# Mutating a nanobody against a DUF596 protein

The target was a DUF596 domain-containing protein from Archangiaceae, and the sequence used may represent just one domain of it.

Target sequence: MNIDKALEDARTSWVKAGADSDIGLWWIADDVRQLKPDASEEEIRRETLRALQPLLSQGLLRAVNLLPGGAYHPWEGSVDEQLARIDSEWARLGRAPDLGDIVWFIGPESQERGRPSSR

The binder was a nanobody (VHH) of 119 residues.

Starting sequence: EVQLVESGGGVVQPGGSLRLSCAASGFTSKYYITYWYRQAAGIERELIASIVNPANIYYVDSVKGRFTISRDNSENTMYLQMNSLRAEDTGLYYCATFLYLRHKVLNVWGQGTLVTVSS

This is the structural model for those sequences.
Amino acid sequence: MNIDKALEDARTSWVKAGADSDIGLWWIADDVRQLKPDASEEEIRRETLRALQPLLSQGLLRAVNLLPGGAYHPWEGSVDEQLARIDSEWARLGRAPDLGDIVWFIGPESQERGRPSSR
Amino acid sequence: EVQLVESGGGVVQPGGSLRLSCAASGFTSKYYITYWYRQAAGIERELIASIVNPANIYYVDSVKGRFTISRDNSENTMYLQMNSLRAEDTGLYYCATFLYLRHKVLNVWGQGTLVTVSS
């Protein structure tokens, strides 16, 4: 498998997921893990942050908290500060991120994840 | 297809208890966020509880300490235990889910179950 091509395809899909709704860190980390099945969790973390850096720097994804009711609250700080926060919180978990851990990402045109539709 | 079916609503006296169930069918993912909403007559629907994972549970202040949200992945069923019920808890209760599938994110609602607290 051409790892560079597969990683680029994955990044494209993450950007699309963020534009269509949202995508959590757990999904991105799992994609990287599937591309590198023999890698340690520390290596997966490092590679995930490396893959995220250009997406955040170019504004293709934005780091957010998901609030109750589905609203998004953007993270503050520079991209470097945001990546350092993800790195630290991930290391503190002592395990792979799961649904809802640490951070979510949305696209640049996403205003607010809509509440579940009433009907 | 994916469906949510609520049950457990009914008529109860103030101070009583009810347990609402939300049975899910048509999906096998454990990657979903569960919400419970209620709607009293003439009022906008209110989010009252949500669970992303066991470490990320939300309750609106008016139900804290009285209501408990939970889920049983082995039965694919989500629950809302309602204790110390009050007249103001009367309303139509909905479960909803935000389901993360490999190729899409689904927002699914149940039909609602009526809770009446007679005073």

Residues are numbered sequentially along each chain, not by an antibody scheme. The site on the target combined helix residues W26 and W27, strand residue W104, and loops carrying S21, D22, P68, L99 and the stretch leading to S118. It thus offered large hydrophobic side chains alongside polar and charged groups. All structures and binding outcomes described here were predicted by computation, and none was measured in an assay.

Each mutant was built on the running best, initially the starting design. Mutations always refer to the binder.

## 1. Y58R

Binder Y58, in CDR2, rested against target P68. With Y58R, the complex was predicted to be less stable, and the mutation was dropped. The arginine still reached P68, but a flexible, charged chain probably matched the proline less well than a flat aromatic ring.

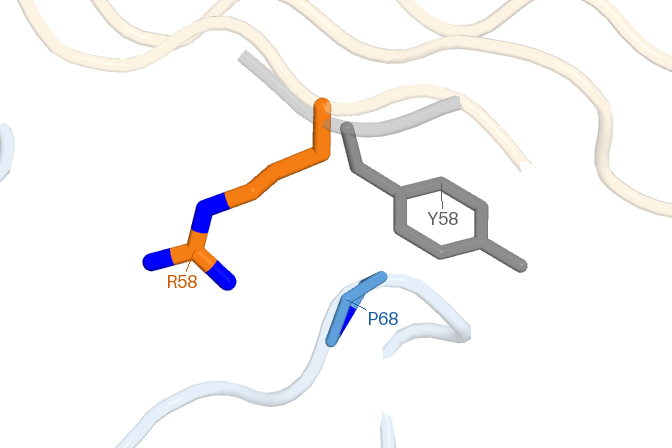
Y58R beside target P68, with the old side chain in gray, the new one in orange and the target in blue. In every panel, a dashed line is a polar contact in that particular model; only those that persist from model to model count as bonds in the text.

## 2. Y58A+L101A

Binder Y58 lay against target P68, while L101 in CDR3 only grazed target W27. Compared with the running best, Y58A+L101A was predicted to reduce affinity and was set aside. Binder A58 still touched P68, A101 had no lasting partner, and framework L47 gained contact with target G69. Losing hydrophobic surface may have mattered, but the two mutations' effects could not be separated.

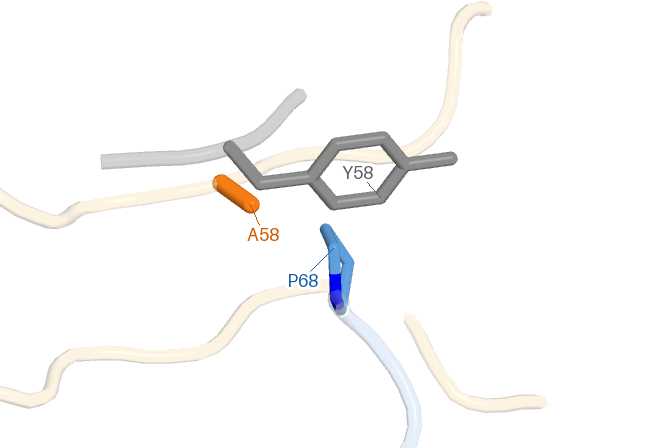
Y58A shown with target P68.

## 3. F98D

Binder F98, in CDR3, made only glancing contact with target D22. For predicted binding, F98D was harmful, so phenylalanine stayed. The aspartate formed a salt bridge with target R115, but placing a negative charge near D22 may have cost more than that bridge returned.

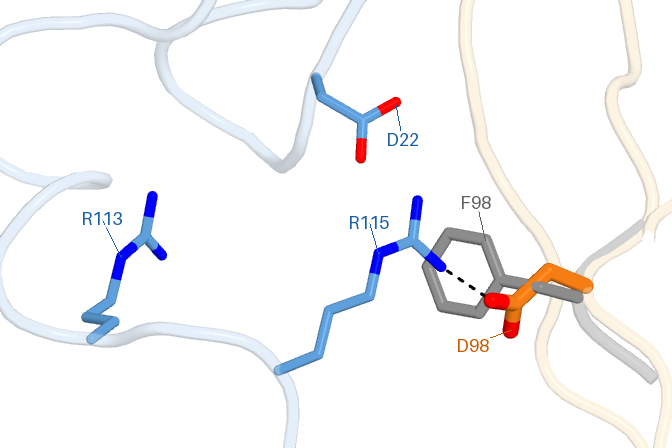
F98D with target D22, R113 and R115.

## 4. I33W

Binder I33, in CDR1, sat against target W104. With I33W in place, modelled binding was much weaker than for the running best, which was retained. The mutant could not be placed reliably on the target. One plausible reading is that tryptophan was too bulky for the space isoleucine had filled.

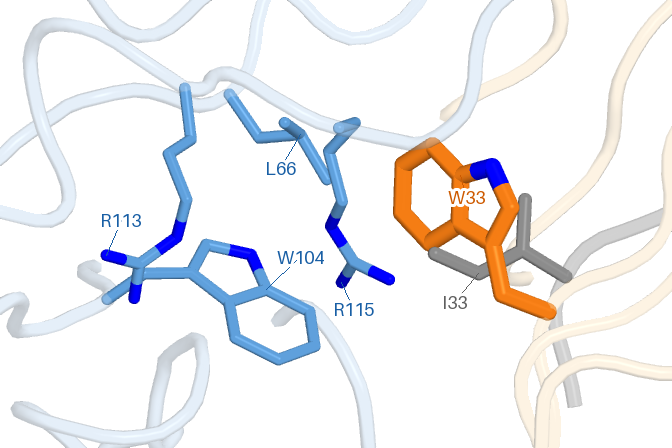
I33W with target L66, W104, R113 and R115.

## 5. Y100F

Binder Y100, in CDR3, hydrogen-bonded to target D22 and nestled against D22, W26, W27, L99 and W104. Once the binder acquired Y100F, the predicted complex was far less stable, and tyrosine was kept. Phenylalanine preserved the hydrophobic contacts but no longer engaged D22. Because the two side chains differ only by a hydroxyl, that group's hydrogen bond appeared to be especially valuable.

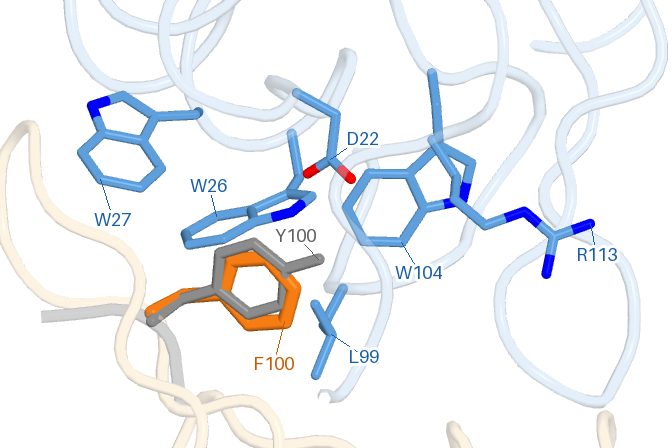
Y100F with target D22, W26, W27, L99 and W104.

## 6. F98R+R102G+K104R

In the binder's CDR3, F98 brushed target D22, R102 formed a salt bridge with target D31, and K104 had no consistent partner. F98R+R102G+K104R was predicted to enhance affinity, and this mutant became the running best.

Binder R98 formed salt bridges with target D22 and E112, hydrogen-bonded to S21 and the R113 backbone, and lay against G114. Binder G102 gave up the D31 bridge, and R104 only skimmed target W27. Binder Y35 and Y37 gained hydrogen bonds to the backbones of target G114 and P116 respectively, with Y35 also meeting target R115. Arginine's reach and positive charge at position 98 offered the likeliest explanation, although no mutation here was tested alone.

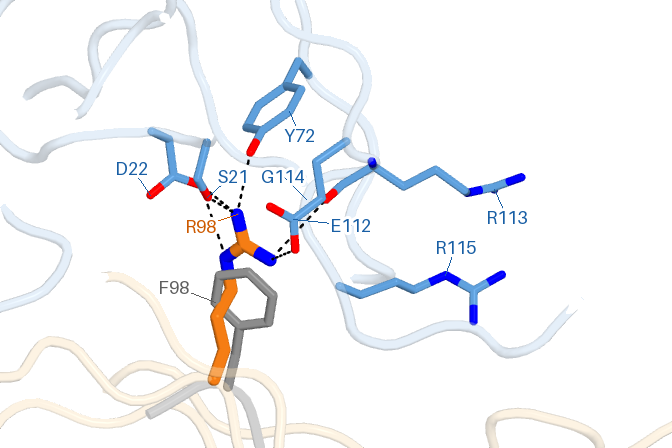
F98R with target S21, D22, Y72 and E112 through R115.

## 7. Y100L

Binder Y100 still linked target D22 to the hydrophobic patch of W26, W27, L99 and W104. Y100L was very harmful to computed binding and was discarded. No trustworthy bound arrangement emerged. Leucine is hydrophobic, but it presumably could replace neither the ring's broad surface nor the hydroxyl.

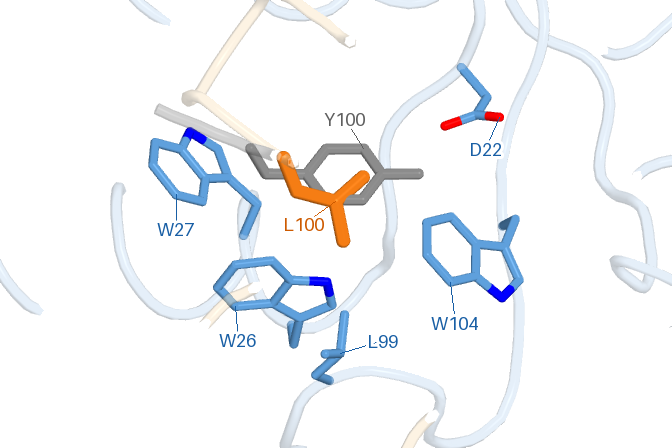
Y100L with target D22, W26, W27, L99 and W104.

## 8. Y32E+R98N

Binder Y32, in CDR1, lightly touched target L99, while R98 engaged target S21, D22 and E112 through G114. With Y32E+R98N, predicted binding was much weaker than for the running best, and neither mutation was kept. The binder's placement was too uncertain to read contacts from. Short, neutral asparagine could not have supplied arginine's salt bridges, though the new glutamate may also have contributed.

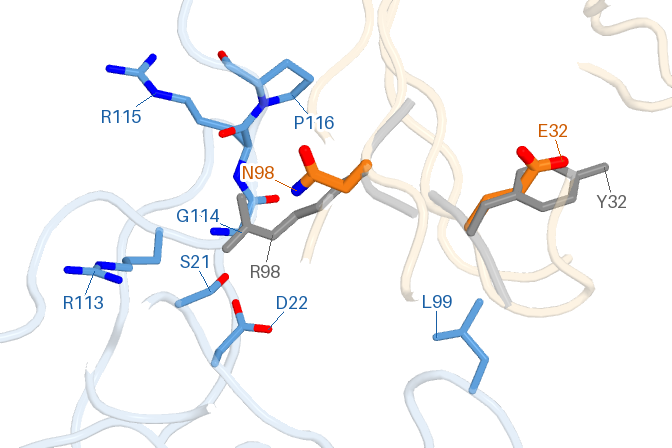
Y32E+R98N with target S21, D22, L99 and R113 through P116.

## 9. R98Q+V105N

Binder R98 held its polar network around target D22, and V105, also in CDR3, leaned on target S21. With R98Q+V105N, the complex was expected to be less stable, so the running best stood.

Binder Q98 kept only the hydrogen bond to S21. Binder N105 stayed against S21 and hydrogen-bonded to it and to the D22 backbone. Elsewhere, binder H103 lost its packing against target W27, and N107 its hydrogen bond to target E112. The new neutral hydrogen bonds apparently did not make up for the lost salt bridges and packing.

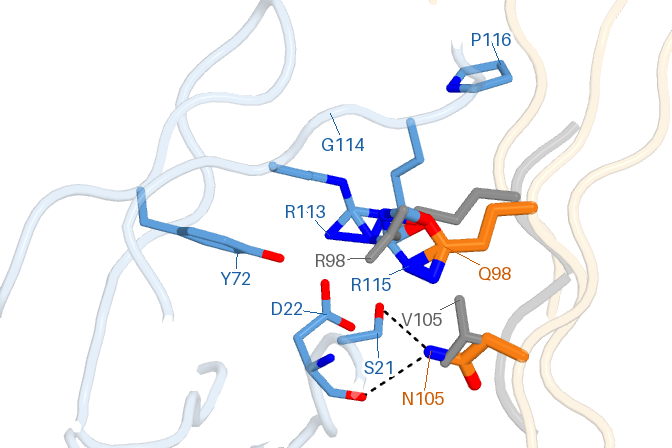
R98Q+V105N with target S21, D22, Y72 and R113 through P116.

## 10. S50T+Y100L

Binder S50, in CDR2, scarcely reached target G69, whereas Y100 contacted target D22 and the hydrophobic patch. Compared with the running best, S50T+Y100L was predicted to reduce affinity sharply and was rejected. The complex had no dependable geometry. Y100L alone had behaved the same way, so it probably sufficed to explain the loss, with no evident rescue from threonine.

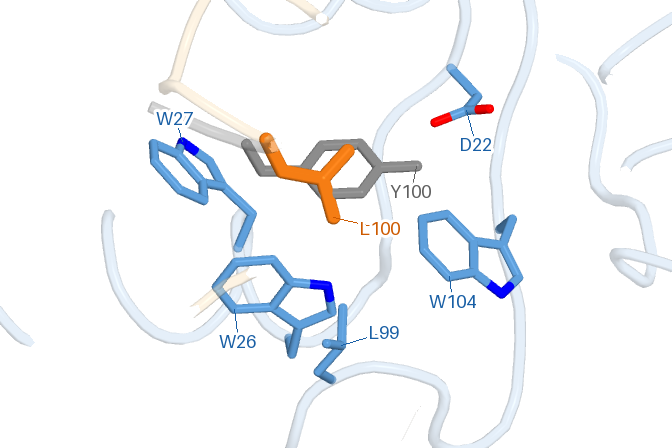
The Y100L mutation of this pair, with target D22, W26, W27, L99 and W104.

## 11. Y31H+H103K

Binder Y31, in CDR1, rested on target W26. In CDR3, H103 lay against target W27 and hydrogen-bonded to W27 and D31. For predicted binding, Y31H+H103K was beneficial, and both mutations entered the running best.

Binder H31 kept the W26 contact and added a hydrogen bond to target D98. Binder K103 touched target S13 and W27 without the former hydrogen bonds. Packing was lost between binder L47, Y58 and Y100 and target R115, G69 and W27, respectively. Histidine may have suited a spot between an aromatic and an acidic residue, but these mixed changes did not clearly explain the gain.

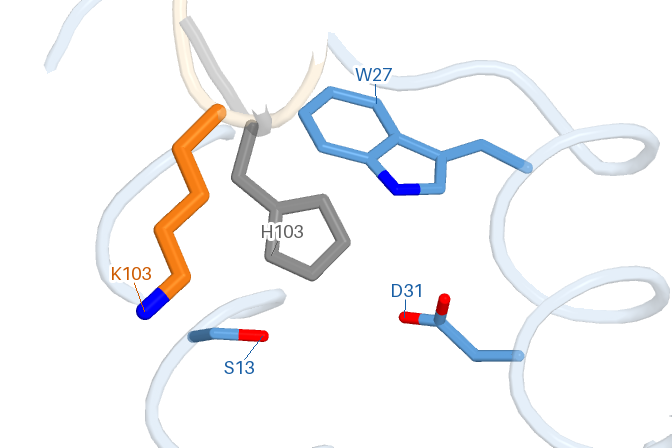
H103K with target S13, W27 and D31.

## 12. Y100I

Binder Y100 now touched target W26, L99 and W104 and retained its bond to D22. With Y100I in place, computed binding was far weaker than for the running best, which remained unchanged.

Isoleucine reached only target W26 and W27. Binder L47 and Y58 regained their lost contacts, but Y37, A96 and R98 lost contacts along target G114 through P116. As with phenylalanine and leucine, hydrophobicity alone seemed insufficient here.

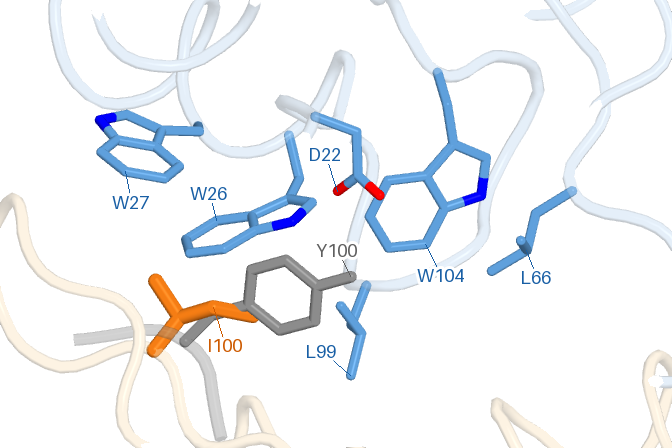
Y100I with target D22, W26, W27, L66, L99 and W104.

## 13. K30E+Y35N+G102K

In the binder's CDR1, K30 grazed target D98 and Y35 lay against target R115 and P116. In CDR3, G102 brushed target W27. Acquiring K30E+Y35N+G102K made the modelled complex less stable, and the mutant was dropped.

Neither binder E30 nor N35 held a steady contact, and K102 remained marginal. Binder Y37 lost its hydrogen bonds to target R115 and P116, and A96 left P116, although binder L47 gained target P68. Removing the ring at position 35 may have loosened the hold on this loop, while repulsion between binder E30 and target D98 was another possibility.

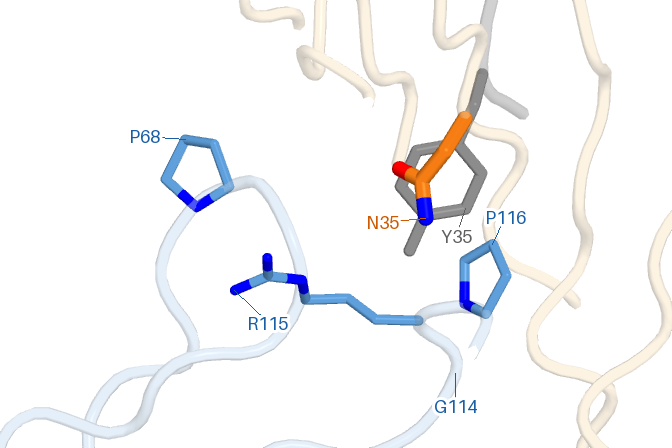
Y35N with target P68, G114, R115 and P116.

## 14. R98D

Binder R98 paired with target D22, hydrogen-bonded to S21 and touched G114. R98D was predicted to reduce affinity greatly, so arginine stayed.

Aspartate exchanged those contacts for a salt bridge with target R115. Binder Y35 lost its packing on target R115 and P116, and Y37 its bond to R115, although binder Y100 picked up target W27 and R115. Aspartate had now fared worse than both phenylalanine and arginine, suggesting that negative charge was poorly tolerated near D22.

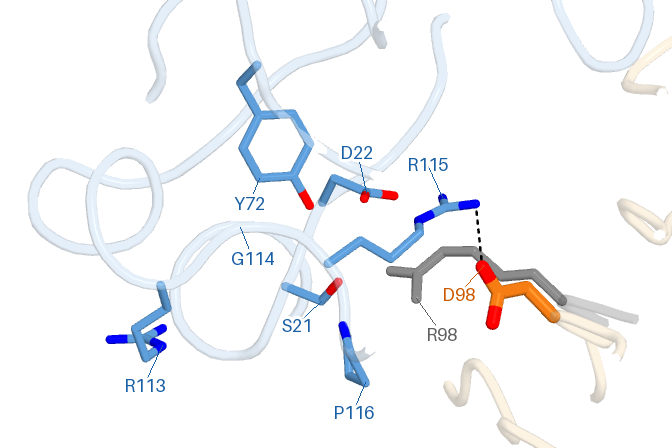
R98D with target S21, D22, Y72 and R113 through P116.

## 15. Y35L+R98S+G102R

Binder Y35 supported target R115 and P116, R98 engaged target S21, D22 and G114, and G102 skimmed target W27. For predicted binding, Y35L+R98S+G102R was severely harmful and was not carried forward.

Binder L35 had no stable partner, S98 hydrogen-bonded to target R113, and R102 only flicked past target W27, D31 and Q34. Binder Y100 also bonded to R113, while Y37 lost its bonds to target R115 and P116. The likely cost was giving up the D22 salt bridge and the loop contacts together.

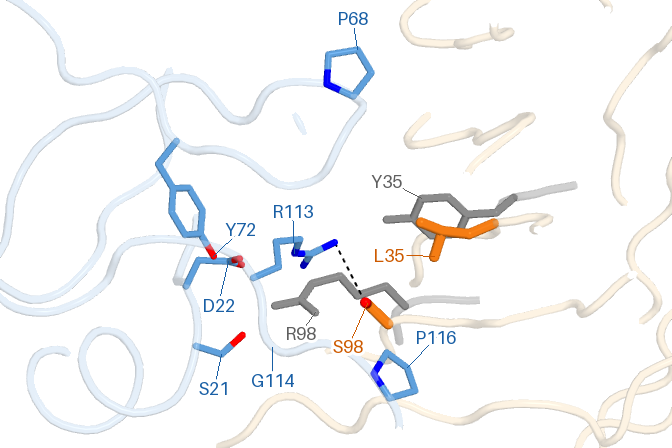
Y35L+R98S with target S21, D22, P68, Y72, R113, G114 and P116.

## 16. N107D

Binder N107, in CDR3, sat against target P116. With N107D in place, predicted binding was stronger, and the mutant became the running best.

Aspartate kept the P116 contact. Binder L47 regained target R115, and binder N56 met target P68 and hydrogen-bonded to the L66 backbone. Meanwhile, binder Y37, R98 and K103 lost contacts with target R115, G114 and W27, respectively. Negative charge might have complemented this arginine-rich target loop, but D107 formed no salt bridge, so the reason remained uncertain.

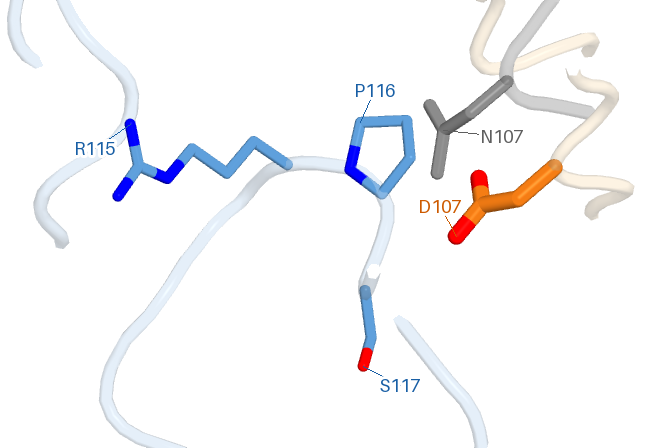
N107D with target R115, P116 and S117.

## The final design and what the target wants

The overall best design carried Y31H+F98R+R102G+H103K+K104R+N107D. It was predicted to bind far better than the starting nanobody, and its interface was modelled with confidence.

Final sequence: EVQLVESGGGVVQPGGSLRLSCAASGFTSKHYITYWYRQAAGIERELIASIVNPANIYYVDSVKGRFTISRDNSENTMYLQMNSLRAEDTGLYYCATRLYLGKRVLDVWGQGTLVTVSS

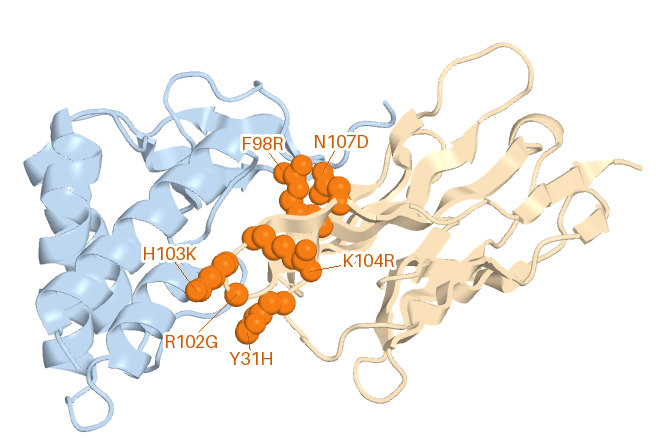
The whole final complex, with the target in pale blue, the binder in pale orange and side chains that differ from the start as orange spheres.

The predictions favored a binder that engaged target D22 from both positions 98 and 100. Position 100 called for tyrosine, with its ring on the hydrophobic patch and its hydroxyl available to D22. Position 98 did best with arginine, which in the final model paired with D22 and hydrogen-bonded to target S21, Y72 and the R115 backbone.

Around this core, the predictions favored isoleucine over tryptophan at binder position 33, against target W104, and tyrosine at 58, against target P68. Binder Y35, Y37 and W109 lined the target loop from G114 to S118, though Y35 was changed only in combination and the others never. Aspartate was preferred to asparagine at 107, while H31, G102, K103 and R104 were supported only as parts of combined mutants.

The predictions argued against phenylalanine or aliphatic residues at binder position 100, added bulk at 33, and loss of the ring at 58 and probably 35. At 98, they disfavored aspartate and, less certainly, neutral polar side chains.